Biochemist: A tryptophan sits on one helix of this site, flanked by isoleucine and valine, with an exposed strand edge nearby. The target is a bacterial HicB family antitoxin from a type II toxin-antitoxin system, and an 80-residue minibinder meets it with two helices.

The target sequence is: MEYKGFVAQIDYDADVDSFCGCVVNMSSPVTFYGKTTAELRQEFARSVDIWFEVCRERGIEPEKPYSGRLTVRMTPEIHRMIAAAAAVSGKSLNTWAVDALKDSATHV

The starting binder is: SSIKDLSKEEKKEYKKMSKELRKLFKKVQKEMIKEGDPAEASYKVQLAMNYAFTWIMQNPKEFVAMKSPEKVLEMYEEYF

A model of the two together, with the target as the first chain:
């Protein structure tokens, strides 16, 4: 479930016979409950909007949605290694790195 | 005035107490959901939780010095 670039994980909570949402990329725990998909979408949006409002009131910079951009620092040796691996695979360096990161993220 | 100003040991305690505080709010949230409308109960506790977590972000030394995350929950009980 997605709102303003944020992602929530939805799980059934048997203790209250309801679905629980937990936003995965925020500094504060942002959770919400609902029994229907419509309630969950409404509560998700409300919870994110409340977090931004509280941040504004307290003078805290809220999290930005993931941009899809990442800068990685490495040694020149490692840079050469991955450039070679990409070339052998017939991929651009960026494509090779994205495939490797995606593969690693999905297996651990 | 900032988490960056904490020692390594204080940062570890801050993280531990923050996890405990999150669990305390979750427990309250579940209790209120059992007693009323899930959406309204979730909203009230979420508002209190947001104020509590912004406070500990701005007052990390005071939070660690409390040694009891329950005290922060009590600061915002009026919301629920």
């Amino acid at each position: 479930m997605e709102y303003k670039g944020f992602v929530a994980q939805i799980d059934y909570d048997a203790d209250v016979d309801s679905f629980c949402g937990c936003v995965v990329n925020m500094s504060s725990p942002v959770t919400f409950y609902g029994k229907t998909t419509a309630e969950l979408r409404q509560e998700f949006a409300r919870s994110v909007d409340i977090w931004f409002e509280v941040c504004r009131e307290r003078g805290i910079e809220p999290e930005k949605p993931y941009s899809g951009r990442l800068t990685v620092r490495m040694t020149p040796e490692i840079h050469r290694m991955i450039a070679a691996a990409a070339a052998v695979s017939g991929k651009s360096l960026n494509t090779w790195a994205v495939d490797a990161l995606k593969d690693s993220a999905t297996h651990v | 005035s900032s988490i960056k100003d904490l020692s390594k040991e204080e940062k570890k305690e801050y993280k531990k107490m923050s996890k405990e505080l999150r669990k305390l709010f979750k427990k309250v949230q579940k209790e209120m959901i059992k007693e009323g409308d899930p959406a309204e109960a979730s909203y009230k506790v979420q508002l209190a939780m947001n104020y509590a977590f912004t406070w500990i972000m701005q007052n990390p030394k005071e939070f660690v010095a409390m040694k009891s995350p329950e005290k922060v929950l009590e600061m915002y009980e009026e919301y629920f």

Structural biologist: All the structures and outcomes here are computed rather than measured, so real binding may differ.

Biochemist: Binder M57, on helix 2, rests against target I60. Would you rate M57W positive, negative or null for affinity?

Structural biologist: Null, the predictions say. Tryptophan still touches I60 and finds no new partner, so its extra bulk seems to go unused. The starting design stays.

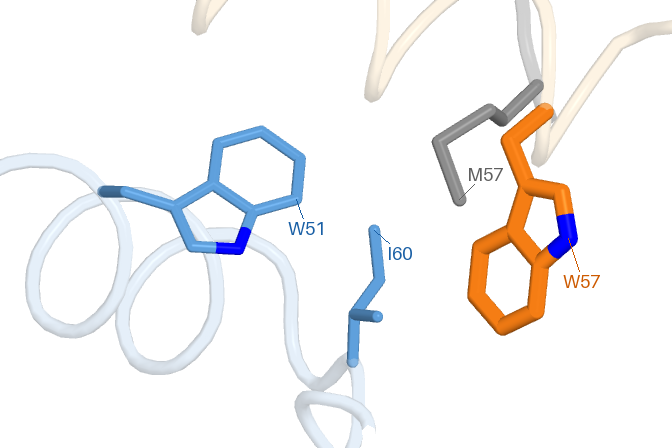
M57W is shown near target W51 and I60, with the old side chain gray, the new one orange and target residues blue. Each close-up shows one of several predicted models, with close polar atoms joined by dashes; a bond that most other predictions lack is treated as absent in the text.

Biochemist: On binder helix 1, Q29 hydrogen-bonds to target T31 and touches Y33, while K30 forms salt bridges with target D13 and D15 and touches V16. Binder M57 and Q58 meet target I60, and Q58 also bonds to target R58's backbone. Do Q29D, K30Y, M57F and Q58M together strengthen binding?

Structural biologist: No, predicted binding is far weaker, and the set is dropped. The binder cannot be placed reliably, so its new contacts are unknown. Removing a positive charge and adding a negative one near the target's aspartates may be costly, but no single mutation can be blamed.

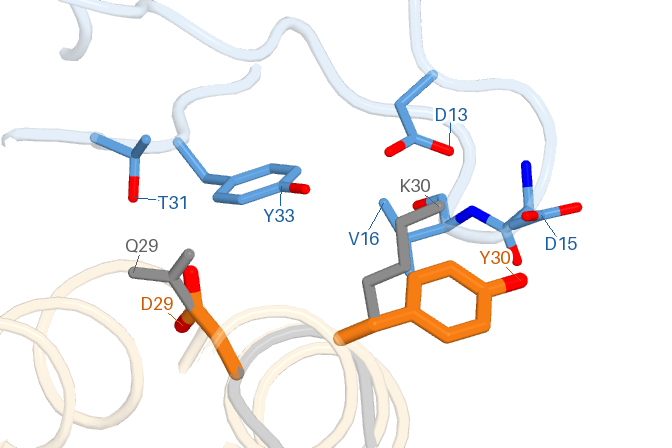
K30Y and Q29D are laid onto the earlier design's pose, beside target D13, D15, V16, T31 and Y33.

Biochemist: Binder N50, on helix 2, lies against that target tryptophan, W51, and against V54. Would N50L hurt the binder's grip?

Structural biologist: No, binding is expected to hold steady. Leucine keeps both contacts and adds target I50, while binder T54 loses touch with W51. Those changes may offset each other, and asparagine stays.

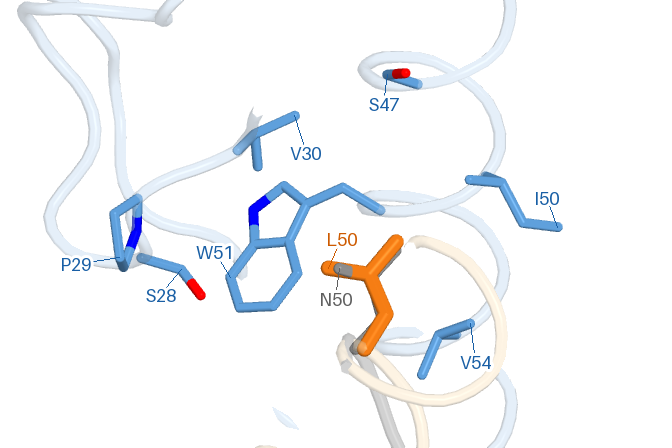
N50L is shown with target I50, W51, V54 and their neighbours.

Biochemist: Binder Q46, also on helix 2, hydrogen-bonds to the backbone of target P29 and T31 and touches V30. Is Q46N affinity-enhancing, affinity-reducing or neutral?

Structural biologist: Affinity-enhancing, as modelled, making this the best design so far. The shorter amide keeps V30 and the T31 bond but gives up P29, and binder Q29 switches its bond to T31's backbone. The helices may settle differently against the strand, though the contacts don't clearly explain the gain.

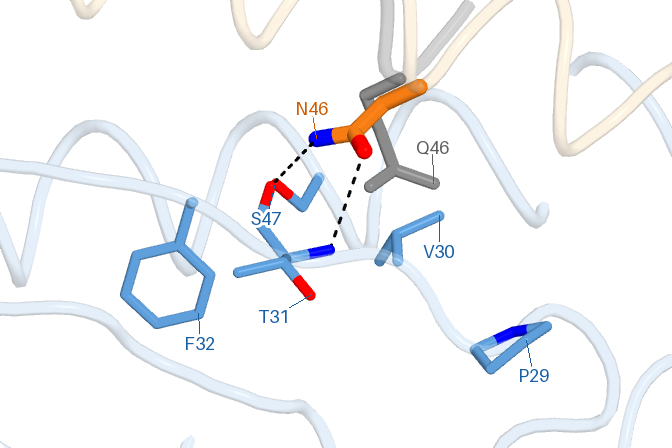
Q46N is shown beside target P29, V30, T31, F32 and S47.

Biochemist: Binder N50 now hydrogen-bonds to target S28 as well as touching W51 and V54. I'm tempted to drop N50W from the panel. Would I miss a better binder?

Structural biologist: No, drop it; predicted binding declines. The indole touches target V30, I50, W51 and V54, but the S28 bond goes, and binder F53 and M57 lose target S28 and S27 respectively. Binder D37 also comes near the like-charged target E39. The large ring probably nudges the binder out of position.

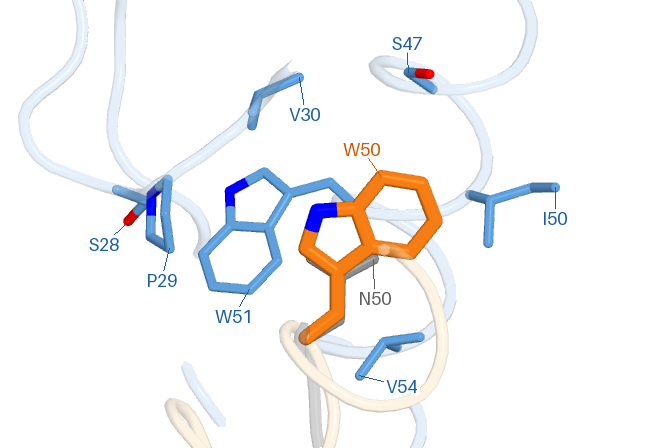
N50W is shown among target S28, V30, I50, W51 and V54.

Biochemist: Binder K34, on helix 1, leans on target loop residues D15 and V16. How do you rate K34R for affinity?

Structural biologist: Most likely null, by the predictions. Arginine preserves the charge but only grazes those residues, apparently offering nothing extra, so lysine stays.

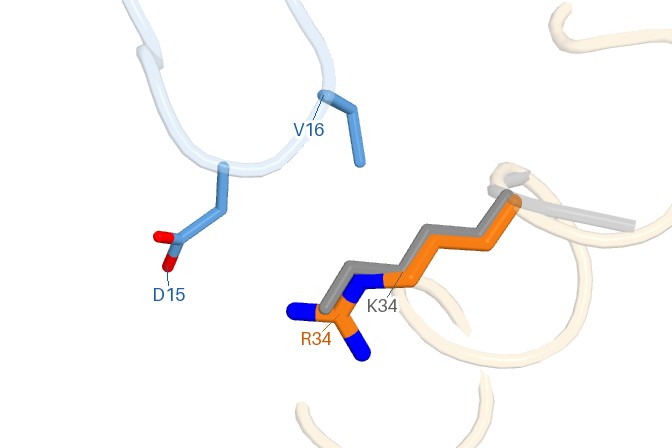
K34R is shown next to target D15 and V16.

Biochemist: Binder N46 touches target V30 and bonds to T31's backbone. Does N46I bring stronger binding than the best design so far?

Structural biologist: No, computed binding is about equal, and asparagine remains. Isoleucine cannot make that hydrogen bond, but it contacts target V30, F32, S47 and I50. Broader nonpolar packing plausibly makes up for the lost bond.

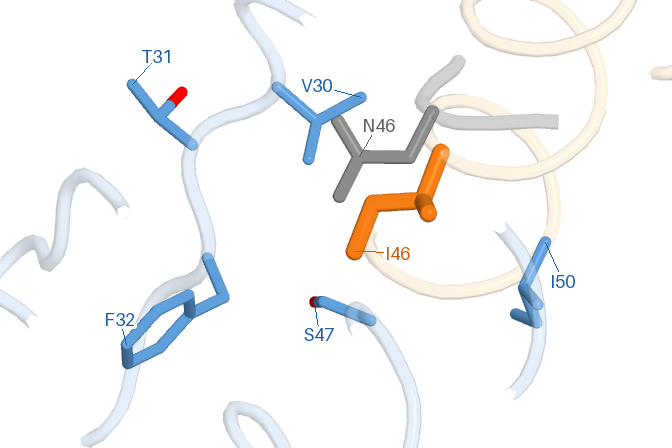
N46I is shown with target V30, T31, F32, S47 and I50.

Biochemist: Early in helix 2, binder A39 hydrogen-bonds through its backbone to target R46. Would A39D loosen the grip?

Structural biologist: No, the modelled grip hardly changes. Aspartate loses that bond and sits near target E43, another negative charge, while binder R22 gains a bond to target P29's backbone. That may compensate, but alanine stays.

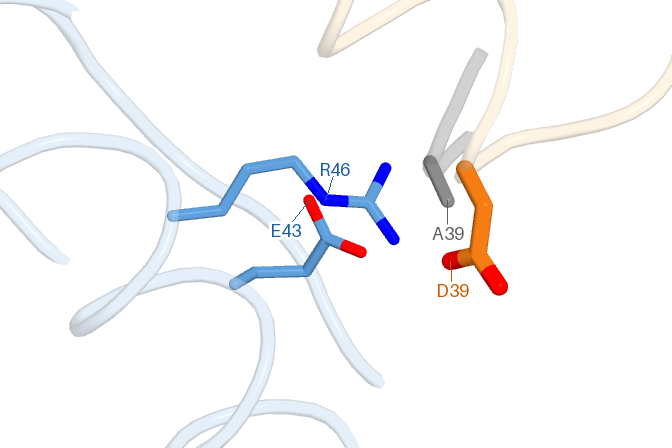
A39D is shown beside target E43 and R46.

Biochemist: Binder R22, on helix 1, rests on target P29. How would you classify R22L?

Structural biologist: Neutral in the predictions, so it isn't adopted. Leucine also rests on P29, suggesting that this contact needs no positive charge. Binder K26 gains a bond to target T31, while binder M49 loses P29, among other shifts.

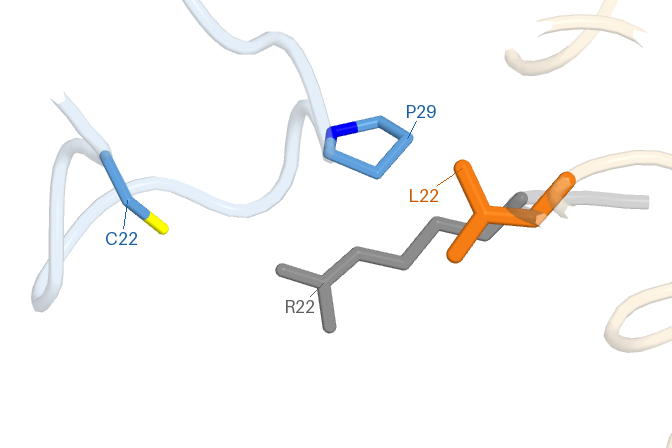
R22L is shown near target C22 and P29.

Biochemist: Binder P38, at the start of helix 2, only brushes target Y33. If I skip P38S, do I miss a better binder?

Structural biologist: No, it is expected to bind about the same. Serine has no lasting target contact, though binder S42 gains a bond to target T31's backbone. There was probably little to lose here, and proline stays.

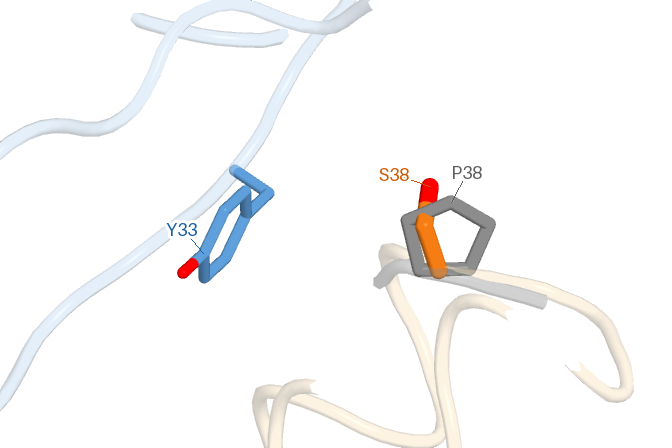
P38S is shown with target Y33.

Biochemist: Farther along helix 2, binder T54 touches target W51, R58 and I60 and hydrogen-bonds to R58. Is T54V positive, negative or null?

Structural biologist: Null for predicted affinity, so it isn't kept. Valine has a similar shape and retains all three neighbours without the hydrogen bond, which suggests the hydroxyl contributes little.

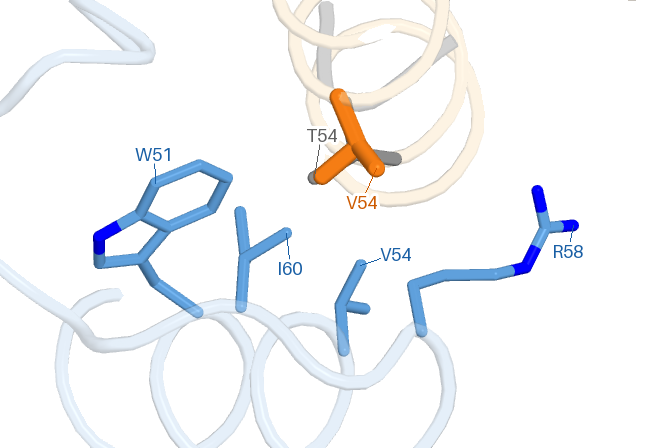
T54V is shown among target W51, V54, R58 and I60.

Biochemist: Binder A39 bonds to target R46, binder N46 to target T31, and binder N50 to target S28. Binder Y51 touches target V54 and R58 and bonds to E57 and R58. Do A39L, N46M, N50R and Y51F together bring stronger binding?

Structural biologist: No, modelled binding weakens, and none is carried forward. Leucine meets target E39 and E43, and methionine meets V30, R46 and S47. Arginine bonds to target S28 and S47 while lying against V30, I50 and W51, and phenylalanine keeps only V54. A charge in that nonpolar patch, or the bonds lost at the other mutated positions, could be responsible, but the effects can't be separated.

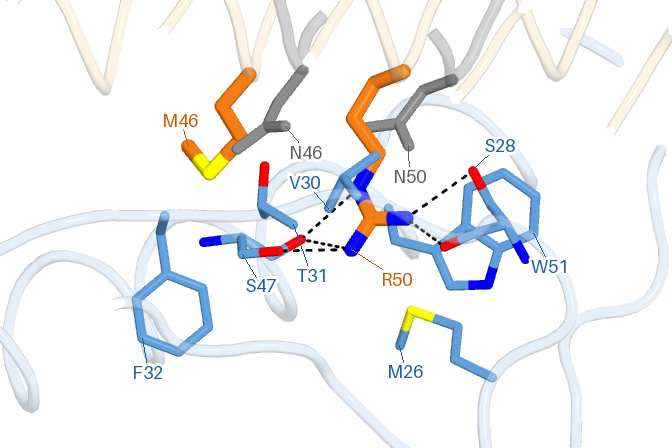
N50R and N46M are shown with target S28, V30, T31, S47 and W51.

Biochemist: Back to binder R22, against target P29. Would R22E hurt the grip?

Structural biologist: No, it is predicted to improve it, and this becomes the best design so far. Glutamate still touches P29, and binder K26 gains a bond to that proline's backbone. Since leucine made no difference, the negative charge may matter, perhaps by positioning K26 one helical turn away.

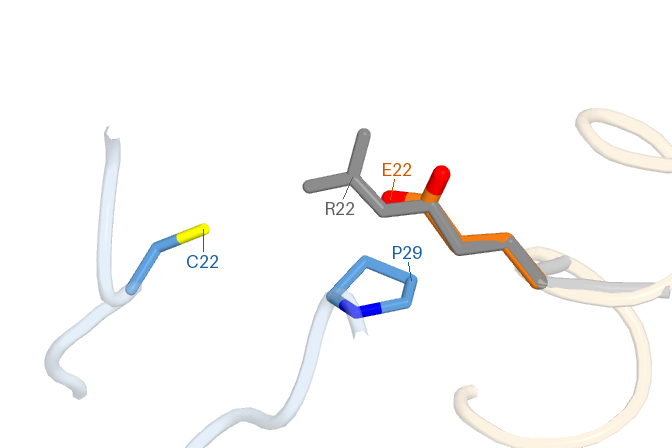
R22E is shown near target C22 and P29.

Biochemist: Binder S42, on helix 2, now makes only glancing contact with target T31 and Y33. Is S42N enhancing, reducing or neutral?

Structural biologist: Affinity-enhancing, as computed, so it joins Q46N and R22E. Asparagine hydrogen-bonds to target Y33's backbone and to E43, and fits against F32 and E43. Binder Q29 also gains contacts with T31 and Y33. The longer amide seems to bridge the target's strand and helix where serine falls short.

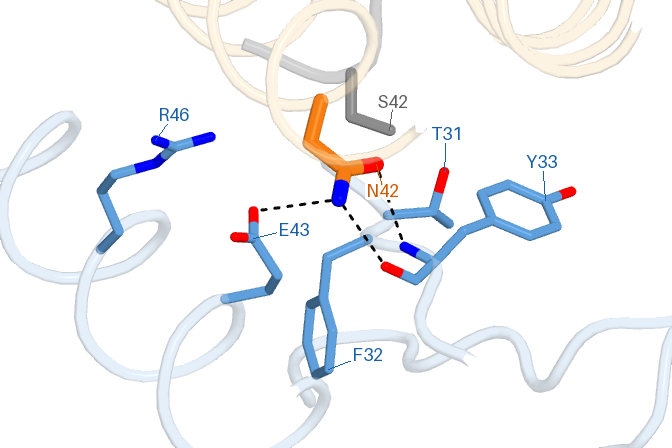
S42N is shown with target T31, F32, Y33, E43 and R46.

Biochemist: In that design, binder P38 has no steady partner, and binder N46 touches target V30 and bonds to T31 and S47. Binder N50 meets target S28, W51 and V54, and binder T54 meets target W51, R58 and I60. I'm tempted to drop the variant combining P38I, N46Q, N50S and T54A. Would I miss a better binder?

Structural biologist: Yes, keep it; it is predicted to bind better and becomes the best design so far. Isoleucine reaches target Y33 and K35. Glutamine bonds to the backbone of target P29 and T31 and touches V30, S47 and I50. Serine keeps W51 and V54, alanine keeps R58, and binder L47 and M57 gain target I50 and W51 respectively.

Smaller side chains at 50 and 54 may let helix 2 sit closer, but no mutation earns the credit alone. Glutamine's return could mean that the preference at 46 depends on its neighbours, or that the other mutations outweigh a cost.

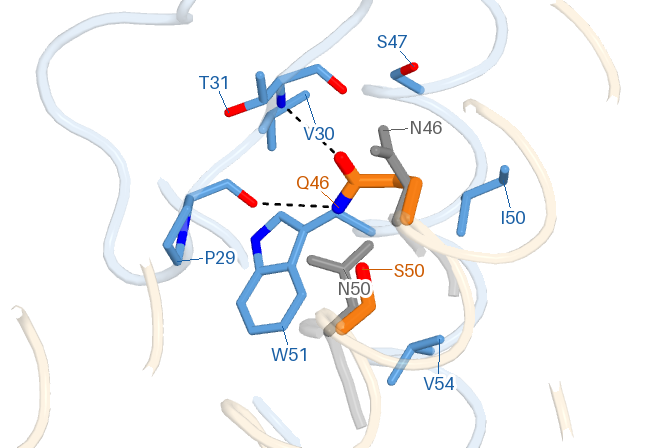
N46Q and N50S are shown with target P29, V30, T31, S47, I50, W51 and V54.

Biochemist: Binder Y51 still lies against target V54 and R58 and bonds to E57. What is your rating for Y51T?

Structural biologist: Null is the prediction, and tyrosine stays. Threonine loses the E57 bond and scarcely reaches V54 or R58, so those contacts appear dispensable in this design.

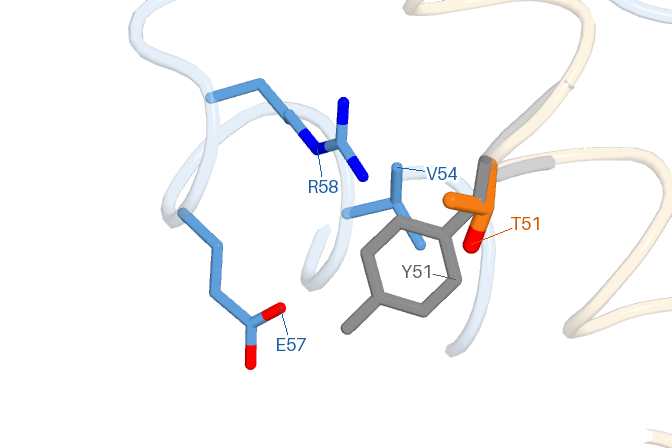
Y51T is shown beside target V54, E57 and R58.

Biochemist: Binder I38 touches target Y33 and K35, and binder A39 bonds to target R46. Binder S50 meets target W51 and V54, and binder A54 meets target R58. Do I38M, A39Y, S50F and A54F together strengthen binding?

Structural biologist: No, binding is predicted to weaken, so they are set aside. Methionine touches target Y33 and G34, and tyrosine only skims R46. Binder F50 spreads over target S28, V30, I50, W51 and V54, while binder F54 meets target V54 and I60. Meanwhile, binder Q29 and K30 lose target Y33, and binder Y43 loses target R46. The rings may prop the interface apart, in line with N50W, though none is isolated here.

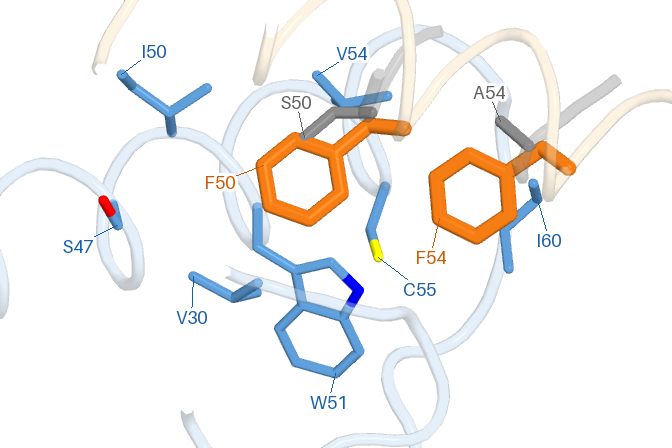
S50F and A54F are shown among target V30, I50, W51, V54 and I60.

Biochemist: Which design comes out best overall?

Structural biologist: The one carrying R22E, P38I, S42N, N50S and T54A, with the original glutamine at 46. Its predicted binding is far better than the start's, and its interface is modelled with confidence.

Its sequence is: SSIKDLSKEEKKEYKKMSKELEKLFKKVQKEMIKEGDIAEANYKVQLAMSYAFAWIMQNPKEFVAMKSPEKVLEMYEEYF

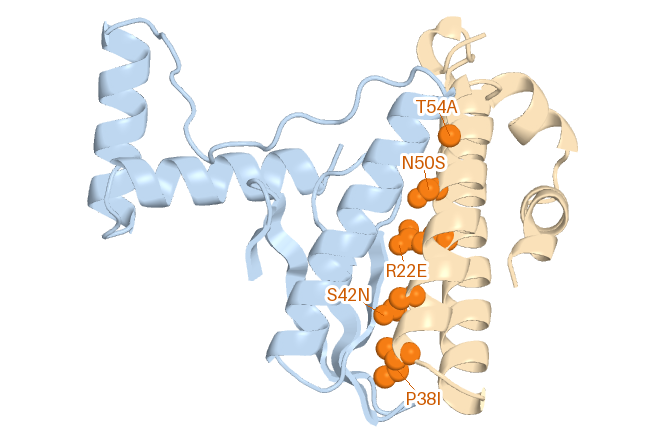
The whole final complex is shown with the target pale blue, the binder pale orange and side chains that differ from the start as orange spheres.

Biochemist: So what does this target want from a binder?

Structural biologist: The predictions favor amides at binder 29, 42 and 46 that hydrogen-bond to the target's exposed backbone from P29 to Y33. Asparagine at 42 helps as a single mutation, while 46 also tolerates isoleucine. They favor glutamate at binder 22, and the best design keeps binder K30 paired with target D13 and D15.

Nonpolar packing surrounds those bonds: binder I33 and I38 cover target Y33, binder Y43 and L47 meet target I50, binder M49 and F53 meet target P29, and binder M57 reaches target W51.

Near that tryptophan, the predictions lean toward small residues at binder 50 and 54, although that evidence comes from combined mutations, and leucine at 50 or valine at 54 is tolerated. They argue against tryptophan at 50 and, less directly, against other very bulky residues there or replacing Q29 and K30 together. A side chain that adds contacts of its own is not necessarily favored, especially when its neighbours lose theirs.